Researcher: The target is an ATPase from Psychromonas.

Target sequence: MRFKPIKEFLAYIEECHIALADLYLRLSLEATDEKVKLLLDFMRNKEQLSFFHLHEYAEQAPGSLLETWLDNVFDQSFPMKCQQMKAQPDLAIDDVVALAMKLDMQLIELMQTAAYNSPTIEAELALENLTNQEEEALHSVVTASHEFEYM

Starting binder: SLADQLSPSQKLFVEALAGFMGFAPLPEATRENADEVIEELAEEGLEEALQYPDYVTLGSGEPPTEELKAAIKRGLRESFREEFDALQAVR

Modeller: Every structure and binding outcome here comes from computation rather than experiment.

Researcher: The first step is F20Y, in the binder's first helix. What happens?

Modeller: Predicted affinity is far lower, so the starting design remains the incumbent. Binder F20 rests against target F42, K46 and L49, whereas the tyrosine variant cannot be placed on the target reliably. The added hydroxyl may be costly to bury among those largely nonpolar surfaces.

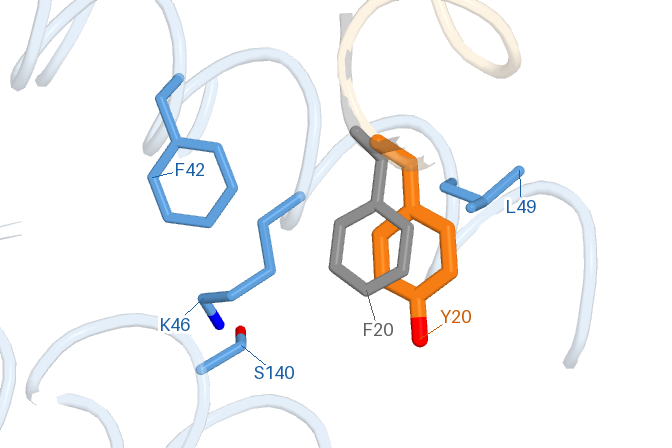
F20Y is overlaid on the earlier pose beside target F42, K46 and L49, with the old side chain gray, the new one orange and target residues blue. Here and below, any dashes link polar atoms that lie close in one sampled model; the discussion ignores those that don't recur across predictions.

Researcher: What about A86L, in helix 4?

Modeller: That variant is predicted to bind more weakly, and alanine stays. Binder A86 only grazes target L38, while leucine presses against it. An added hydrophobic contact would usually seem helpful, so the contacts do not explain the loss.

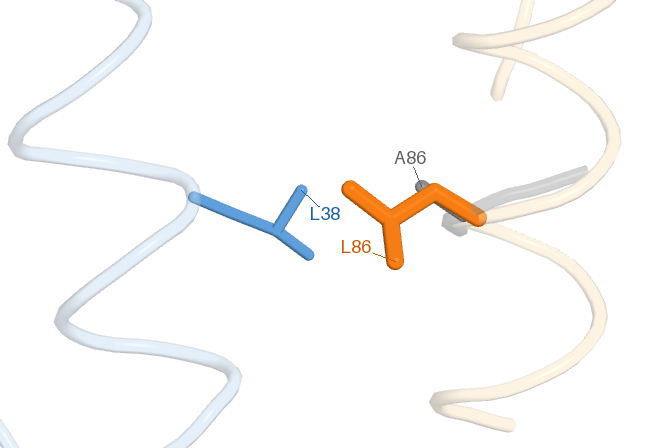
Binder change A86L is shown beside target L38.

Researcher: How does D54H, in helix 3, compare?

Modeller: The modelled interaction gets stronger, making this the incumbent. The binder's aspartate sat close to target E56 and E59, which are also negative. Histidine keeps the backbone hydrogen bond to E56 and lies against E59. Elsewhere, binder P27 meets target F148, and binder L87 meets target L38. Charge relief or those distant adjustments could help in this background, but their effects cannot be separated.

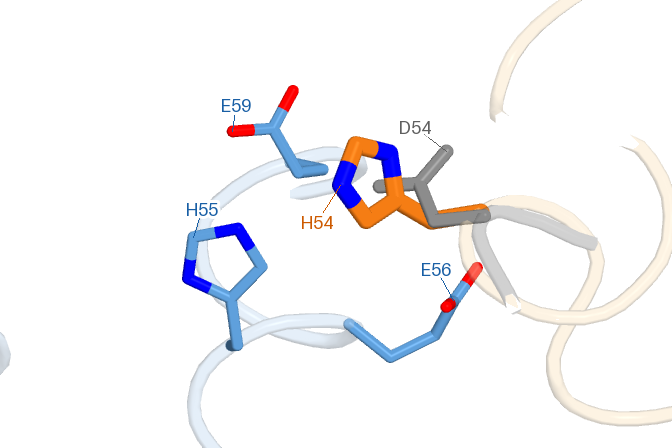
D54H appears with target H55, E56 and E59.

Researcher: With H54 carried forward, what does Y52H do in the binder's loop?

Modeller: It makes the modelled interaction much weaker and is dropped. Binder Y52 lies against target F52, H53 and E56. Histidine still reaches H53 and hydrogen bonds to E56, but loses target F52, and the contacts just gained by binder P27 and L87 disappear. A smaller, more polar ring probably covers this aromatic patch poorly.

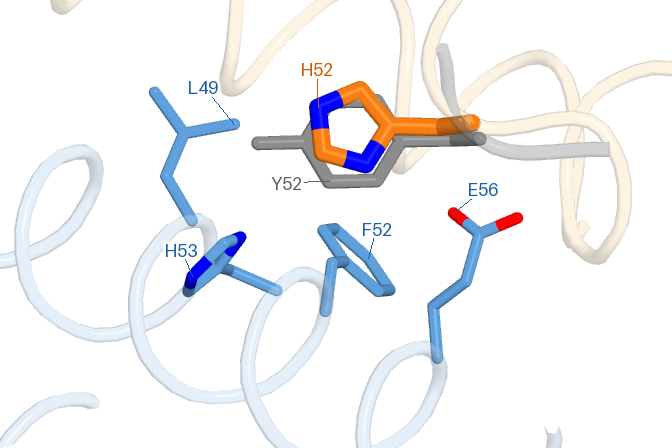
Y52H is shown among target L49, F52, H53 and E56.

Researcher: And reversing a charge in helix 1, with E28R?

Modeller: Predicted affinity is about the same, so E28 stays. Arginine replaces a like-charge pairing with target E147 by a salt bridge, while binder L12 loses touch with target F52. Water may screen these charges enough that the bridge adds little.

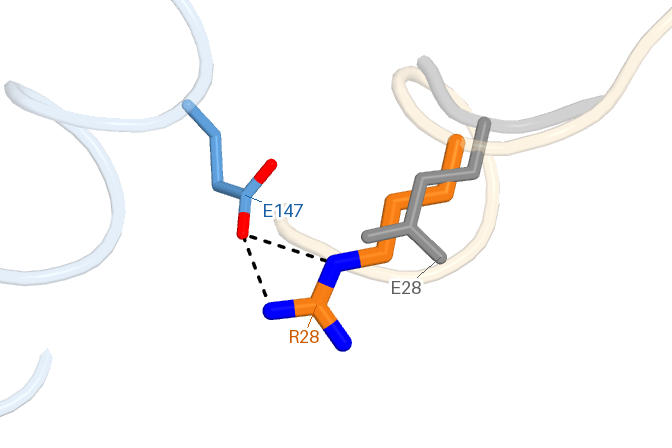
E28R is drawn next to target E147.

Researcher: What comes of F23M, in the same helix?

Modeller: The variant is predicted to bind far more weakly and is set aside. In the starting design, binder F23 nestles against target F42, S140, T143 and A144. Methionine yields no dependable bound arrangement. It is hydrophobic too, but its flexible chain may be a poor substitute for a broad, rigid ring.

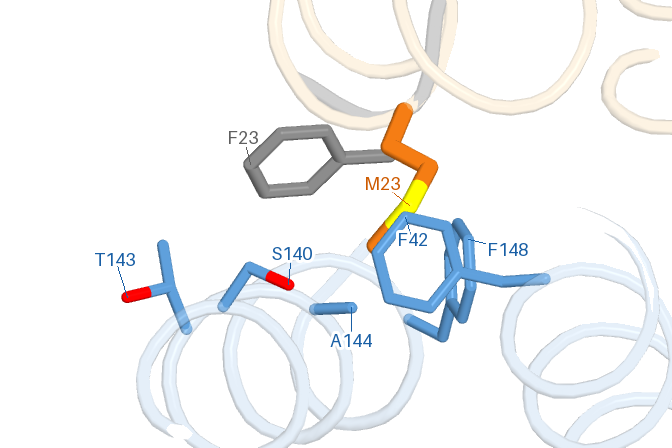
F23M is overlaid on the earlier pose near target F42, S140, T143 and A144.

Researcher: And a branched side chain there, F23L?

Modeller: Again predicted affinity is far lower, and F23 is retained. The placement is too uncertain to assign leucine any contacts. Together, these replacements suggest that the surface around target F42 and A144 needs the size and flat shape of phenylalanine as well as its hydrophobicity.

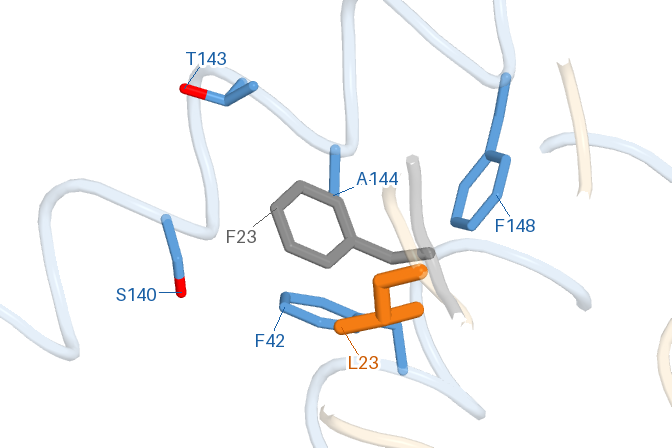
F23L is overlaid on the earlier pose near target F42, S140, T143 and A144.

Researcher: Farther along helix 1, how does P27L fare?

Modeller: Predicted affinity is higher, and L27 joins H54 in the incumbent. Proline touched target F148, while leucine extends across E147, F148 and M151. Binder F23 also gains target F148, and binder A86 settles against target L38, although binder L12, F20 and F23 lose target F52, S140 and T143, respectively. Leucine plausibly covers this hydrophobic patch better, and it restores the backbone NH that proline cannot offer a helix.

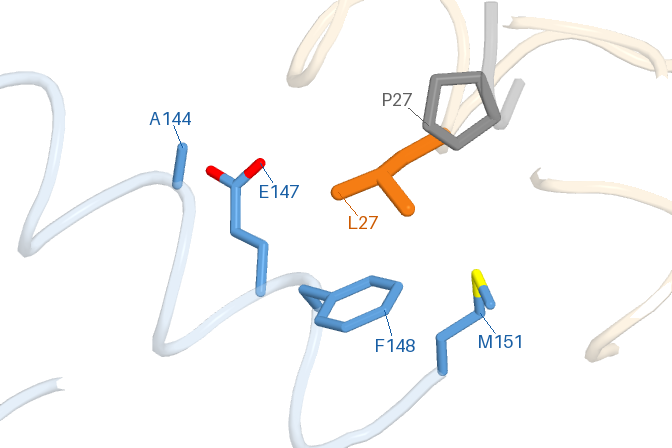
P27L is shown with target A144, E147, F148 and M151.

Researcher: What does E28R do now that leucine is its neighbour?

Modeller: The modelled interaction is essentially unchanged. Arginine again forms a salt bridge with target E147 where glutamate faced a like charge. The pairing brings no clear benefit in either background, so the incumbent keeps E28.

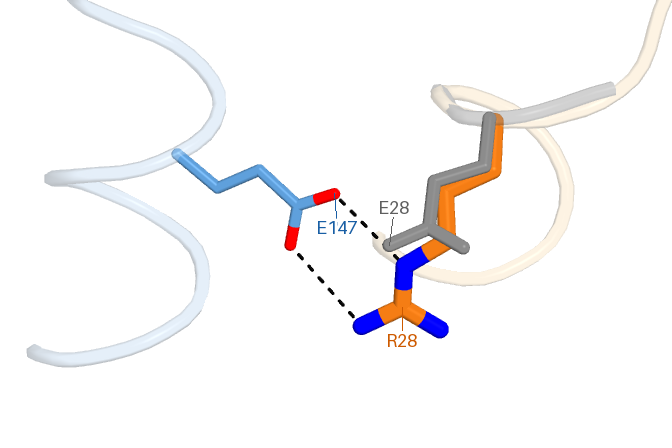
E28R appears beside target E147.

Researcher: What about Y55I, in helix 3?

Modeller: This design is predicted to bind more tightly and becomes the incumbent. Isoleucine keeps tyrosine's contacts with target F52 and H55, and adds both packing and a backbone hydrogen bond to E56. Binder L12 gains target Q48 and F52, and binder F13 gains target L49, while binder A16 loses target F52. The change may let this stretch of backbone sit more snugly against target E56.

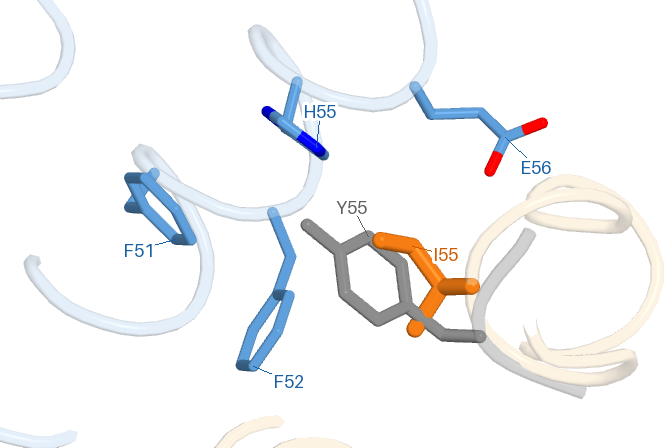
Y55I is drawn with target F51, F52, H55 and E56.

Researcher: Building on that, what follows from Y52F in the binder's loop?

Modeller: Predicted affinity holds about level, and tyrosine stays. Phenylalanine still meets target F52, H53 and E56, but gives up the hydrogen bond that tyrosine now makes to H53. Binder F13 also loses target L49. Set beside the histidine result, this suggests that the six-membered aromatic ring matters more than its hydroxyl.

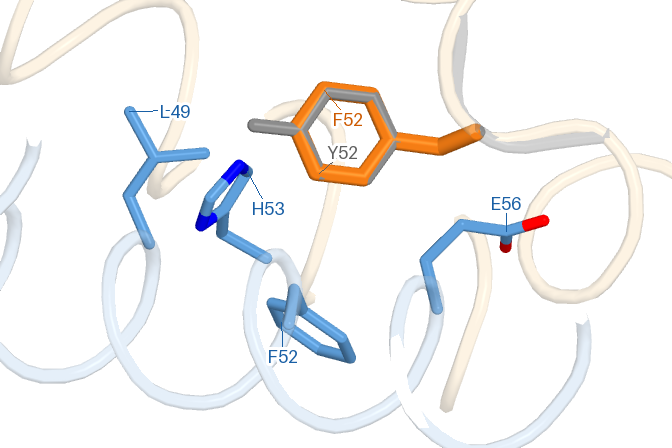
Binder change Y52F is shown among target L49, F52, H53 and E56.

Researcher: How about H54S, back in helix 3?

Modeller: It is predicted to bind about as tightly, so H54 remains. Serine preserves the backbone hydrogen bond to target E56 and the contact with E59, and adds another hydrogen bond to E56. The histidine ring appears dispensable here, and the extra bond brings no evident gain.

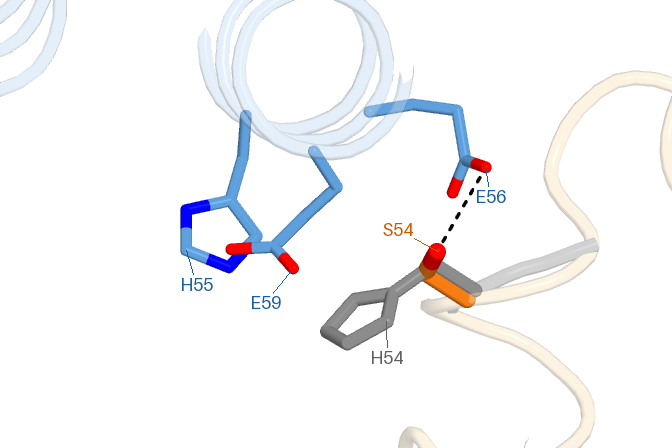
H54S appears with target H55, E56 and E59.

Researcher: What happens with a bulkier residue in helix 1, L12W?

Modeller: There is little difference in predicted affinity, and leucine is kept. Binder L12 touches target Q48 and F52. Tryptophan also reaches target I18 and F51 and hydrogen bonds to Q48. Meanwhile, binder F13 and A16 lose target L49, with A16 gaining target F52, so the gains and losses may cancel.

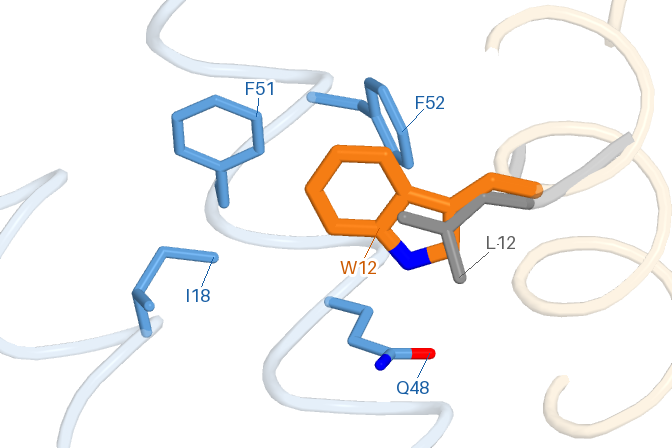
L12W is shown with target I18, Q48, F51 and F52.

Researcher: And at the adjacent position, F13W?

Modeller: The modelled interaction gets weaker, so F13 stays. Phenylalanine contacts target L49 and F52, but tryptophan retains only F52, and binder I55 loses target H55. The larger ring may fit awkwardly and disturb the packing around it.

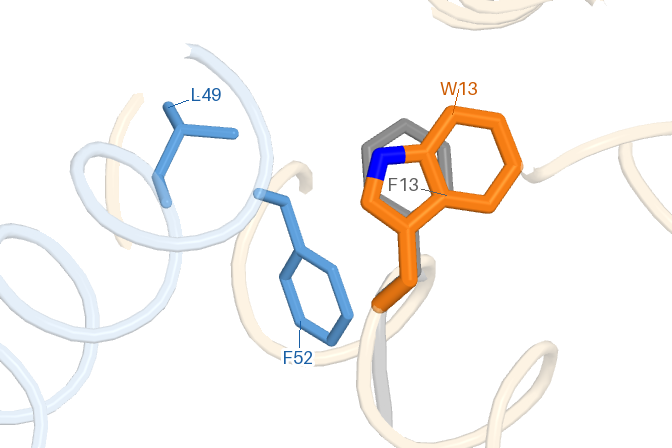
F13W is drawn beside target L49 and F52.

Researcher: In helix 4, what does L87I do?

Modeller: It leaves predicted affinity about where it was and is not carried forward. Leucine contacts target F148, whereas isoleucine meets L38 and M151. Binder V90 shifts from target L38 to F148, and binder L27 loses target M151. Much the same hydrophobic surface seems to be shared out differently.

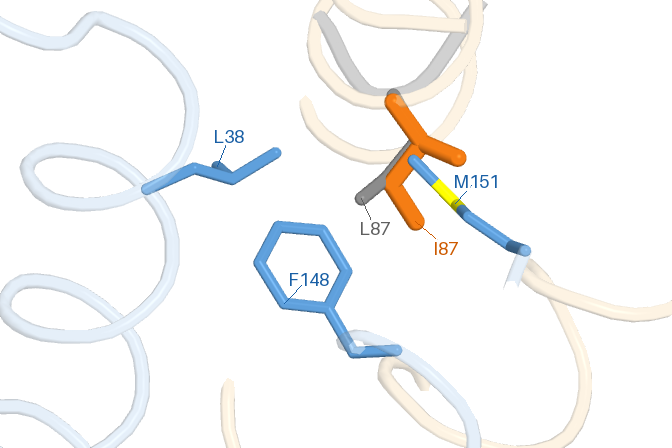
L87I appears among target L38, F148 and M151.

Researcher: How does I55W, in helix 3, compare with the incumbent?

Modeller: The two are predicted to bind similarly, so I55 stays. Tryptophan keeps isoleucine's contacts, adds target F51 and hydrogen bonds to the backbone of target F52. Binder A16 and Y52 gain contacts as L12 and F13 lose some. Small size therefore seems unlikely to explain isoleucine's advantage over tyrosine. A better candidate is the packing and backbone bond to target E56, which isoleucine and tryptophan share.

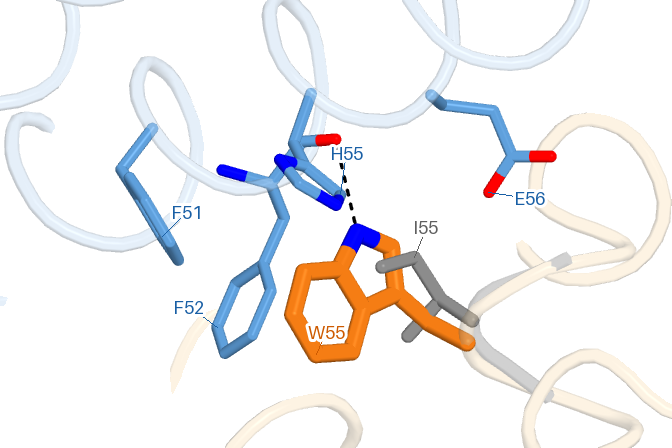
I55W is shown with target F51, F52, H55 and E56.

Researcher: What about S9A, early in helix 1?

Modeller: Predicted affinity hardly moves, and serine remains. Either residue only brushes target F52, so this position probably contributes little to the interface.

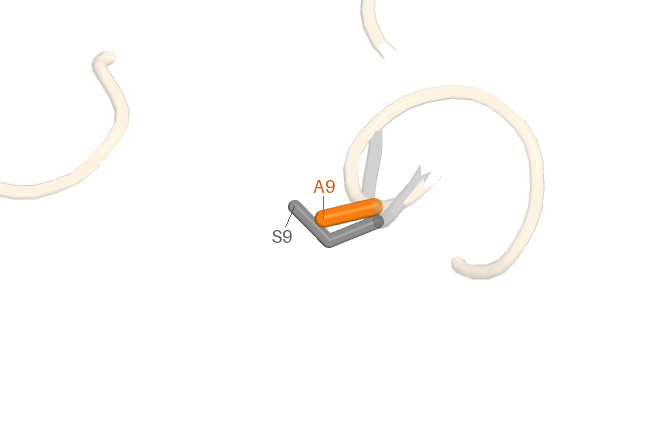
S9A is shown with no target residue near enough to draw.

Researcher: And H54D, restoring the starting residue in helix 3?

Modeller: The modelled interaction is about as strong, and the incumbent keeps H54. Aspartate retains the backbone hydrogen bond to target E56 and the contact with E59, although it again puts a negative charge near both. Histidine's earlier advantage apparently depends on the surrounding sequence, which now includes L27 and I55. Charge repulsion alone cannot account for both results.

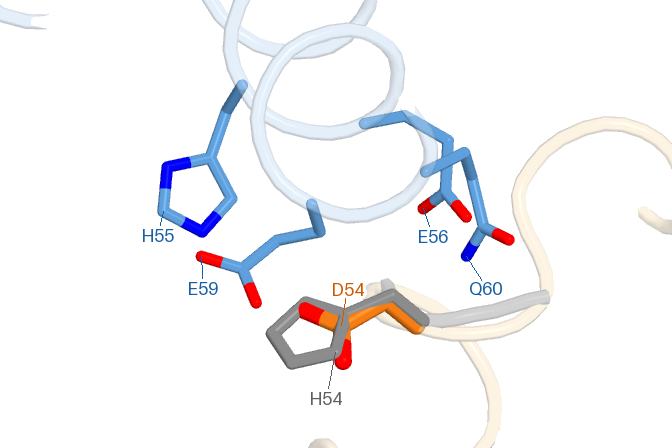
H54D is drawn with target H55, E56, E59 and Q60.

Researcher: Which design comes out best overall?

Modeller: The one carrying P27L/D54H/Y55I. Its predicted affinity is far higher than the starting binder's, and its interface is modelled with confidence.

Final sequence: SLADQLSPSQKLFVEALAGFMGFAPLLEATRENADEVIEELAEEGLEEALQYPHIVTLGSGEPPTEELKAAIKRGLRESFREEFDALQAVR

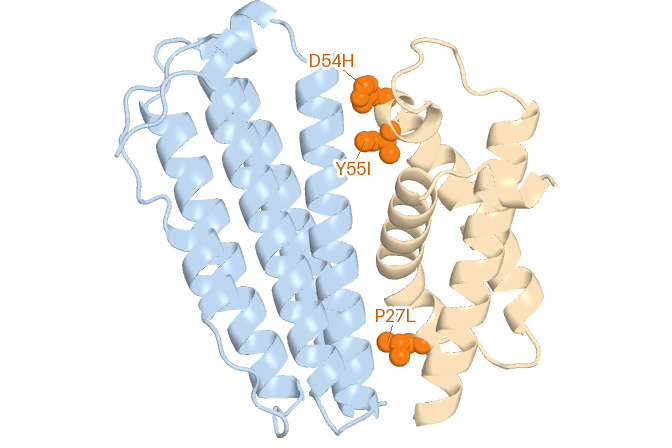
The whole final complex shows the target in pale blue and the binder in pale orange, with the side chains changed by P27L/D54H/Y55I as orange spheres.

Researcher: So what does this target want from a binder?

Modeller: The predictions favor well-fitted hydrophobic side chains along the target's helices. In binder helix 1, that means phenylalanine at 20 against target F42, K46 and L49, phenylalanine at 23 against target F42, A144 and F148, and leucine at 27 over target F148 and M151. Binder F13 suits target L49 and F52.

Around target F52 and E56, they favor tyrosine or phenylalanine at binder position 52 and isoleucine or tryptophan at 55, with backbone hydrogen bonds from 54 and 55 to target E56. In the final background, position 54 accepts histidine, serine or aspartate. In helix 4, binder A86 and V90 cover target L38, and position 87 takes leucine or isoleucine.

The changes to avoid in the binder are a hydroxyl on the ring at 20, methionine or leucine at 23, histidine at 52, and the bulkier F13W and A86L. An extra salt bridge or side-chain hydrogen bond does not by itself promise higher predicted affinity, so preserving the aromatic contacts comes first.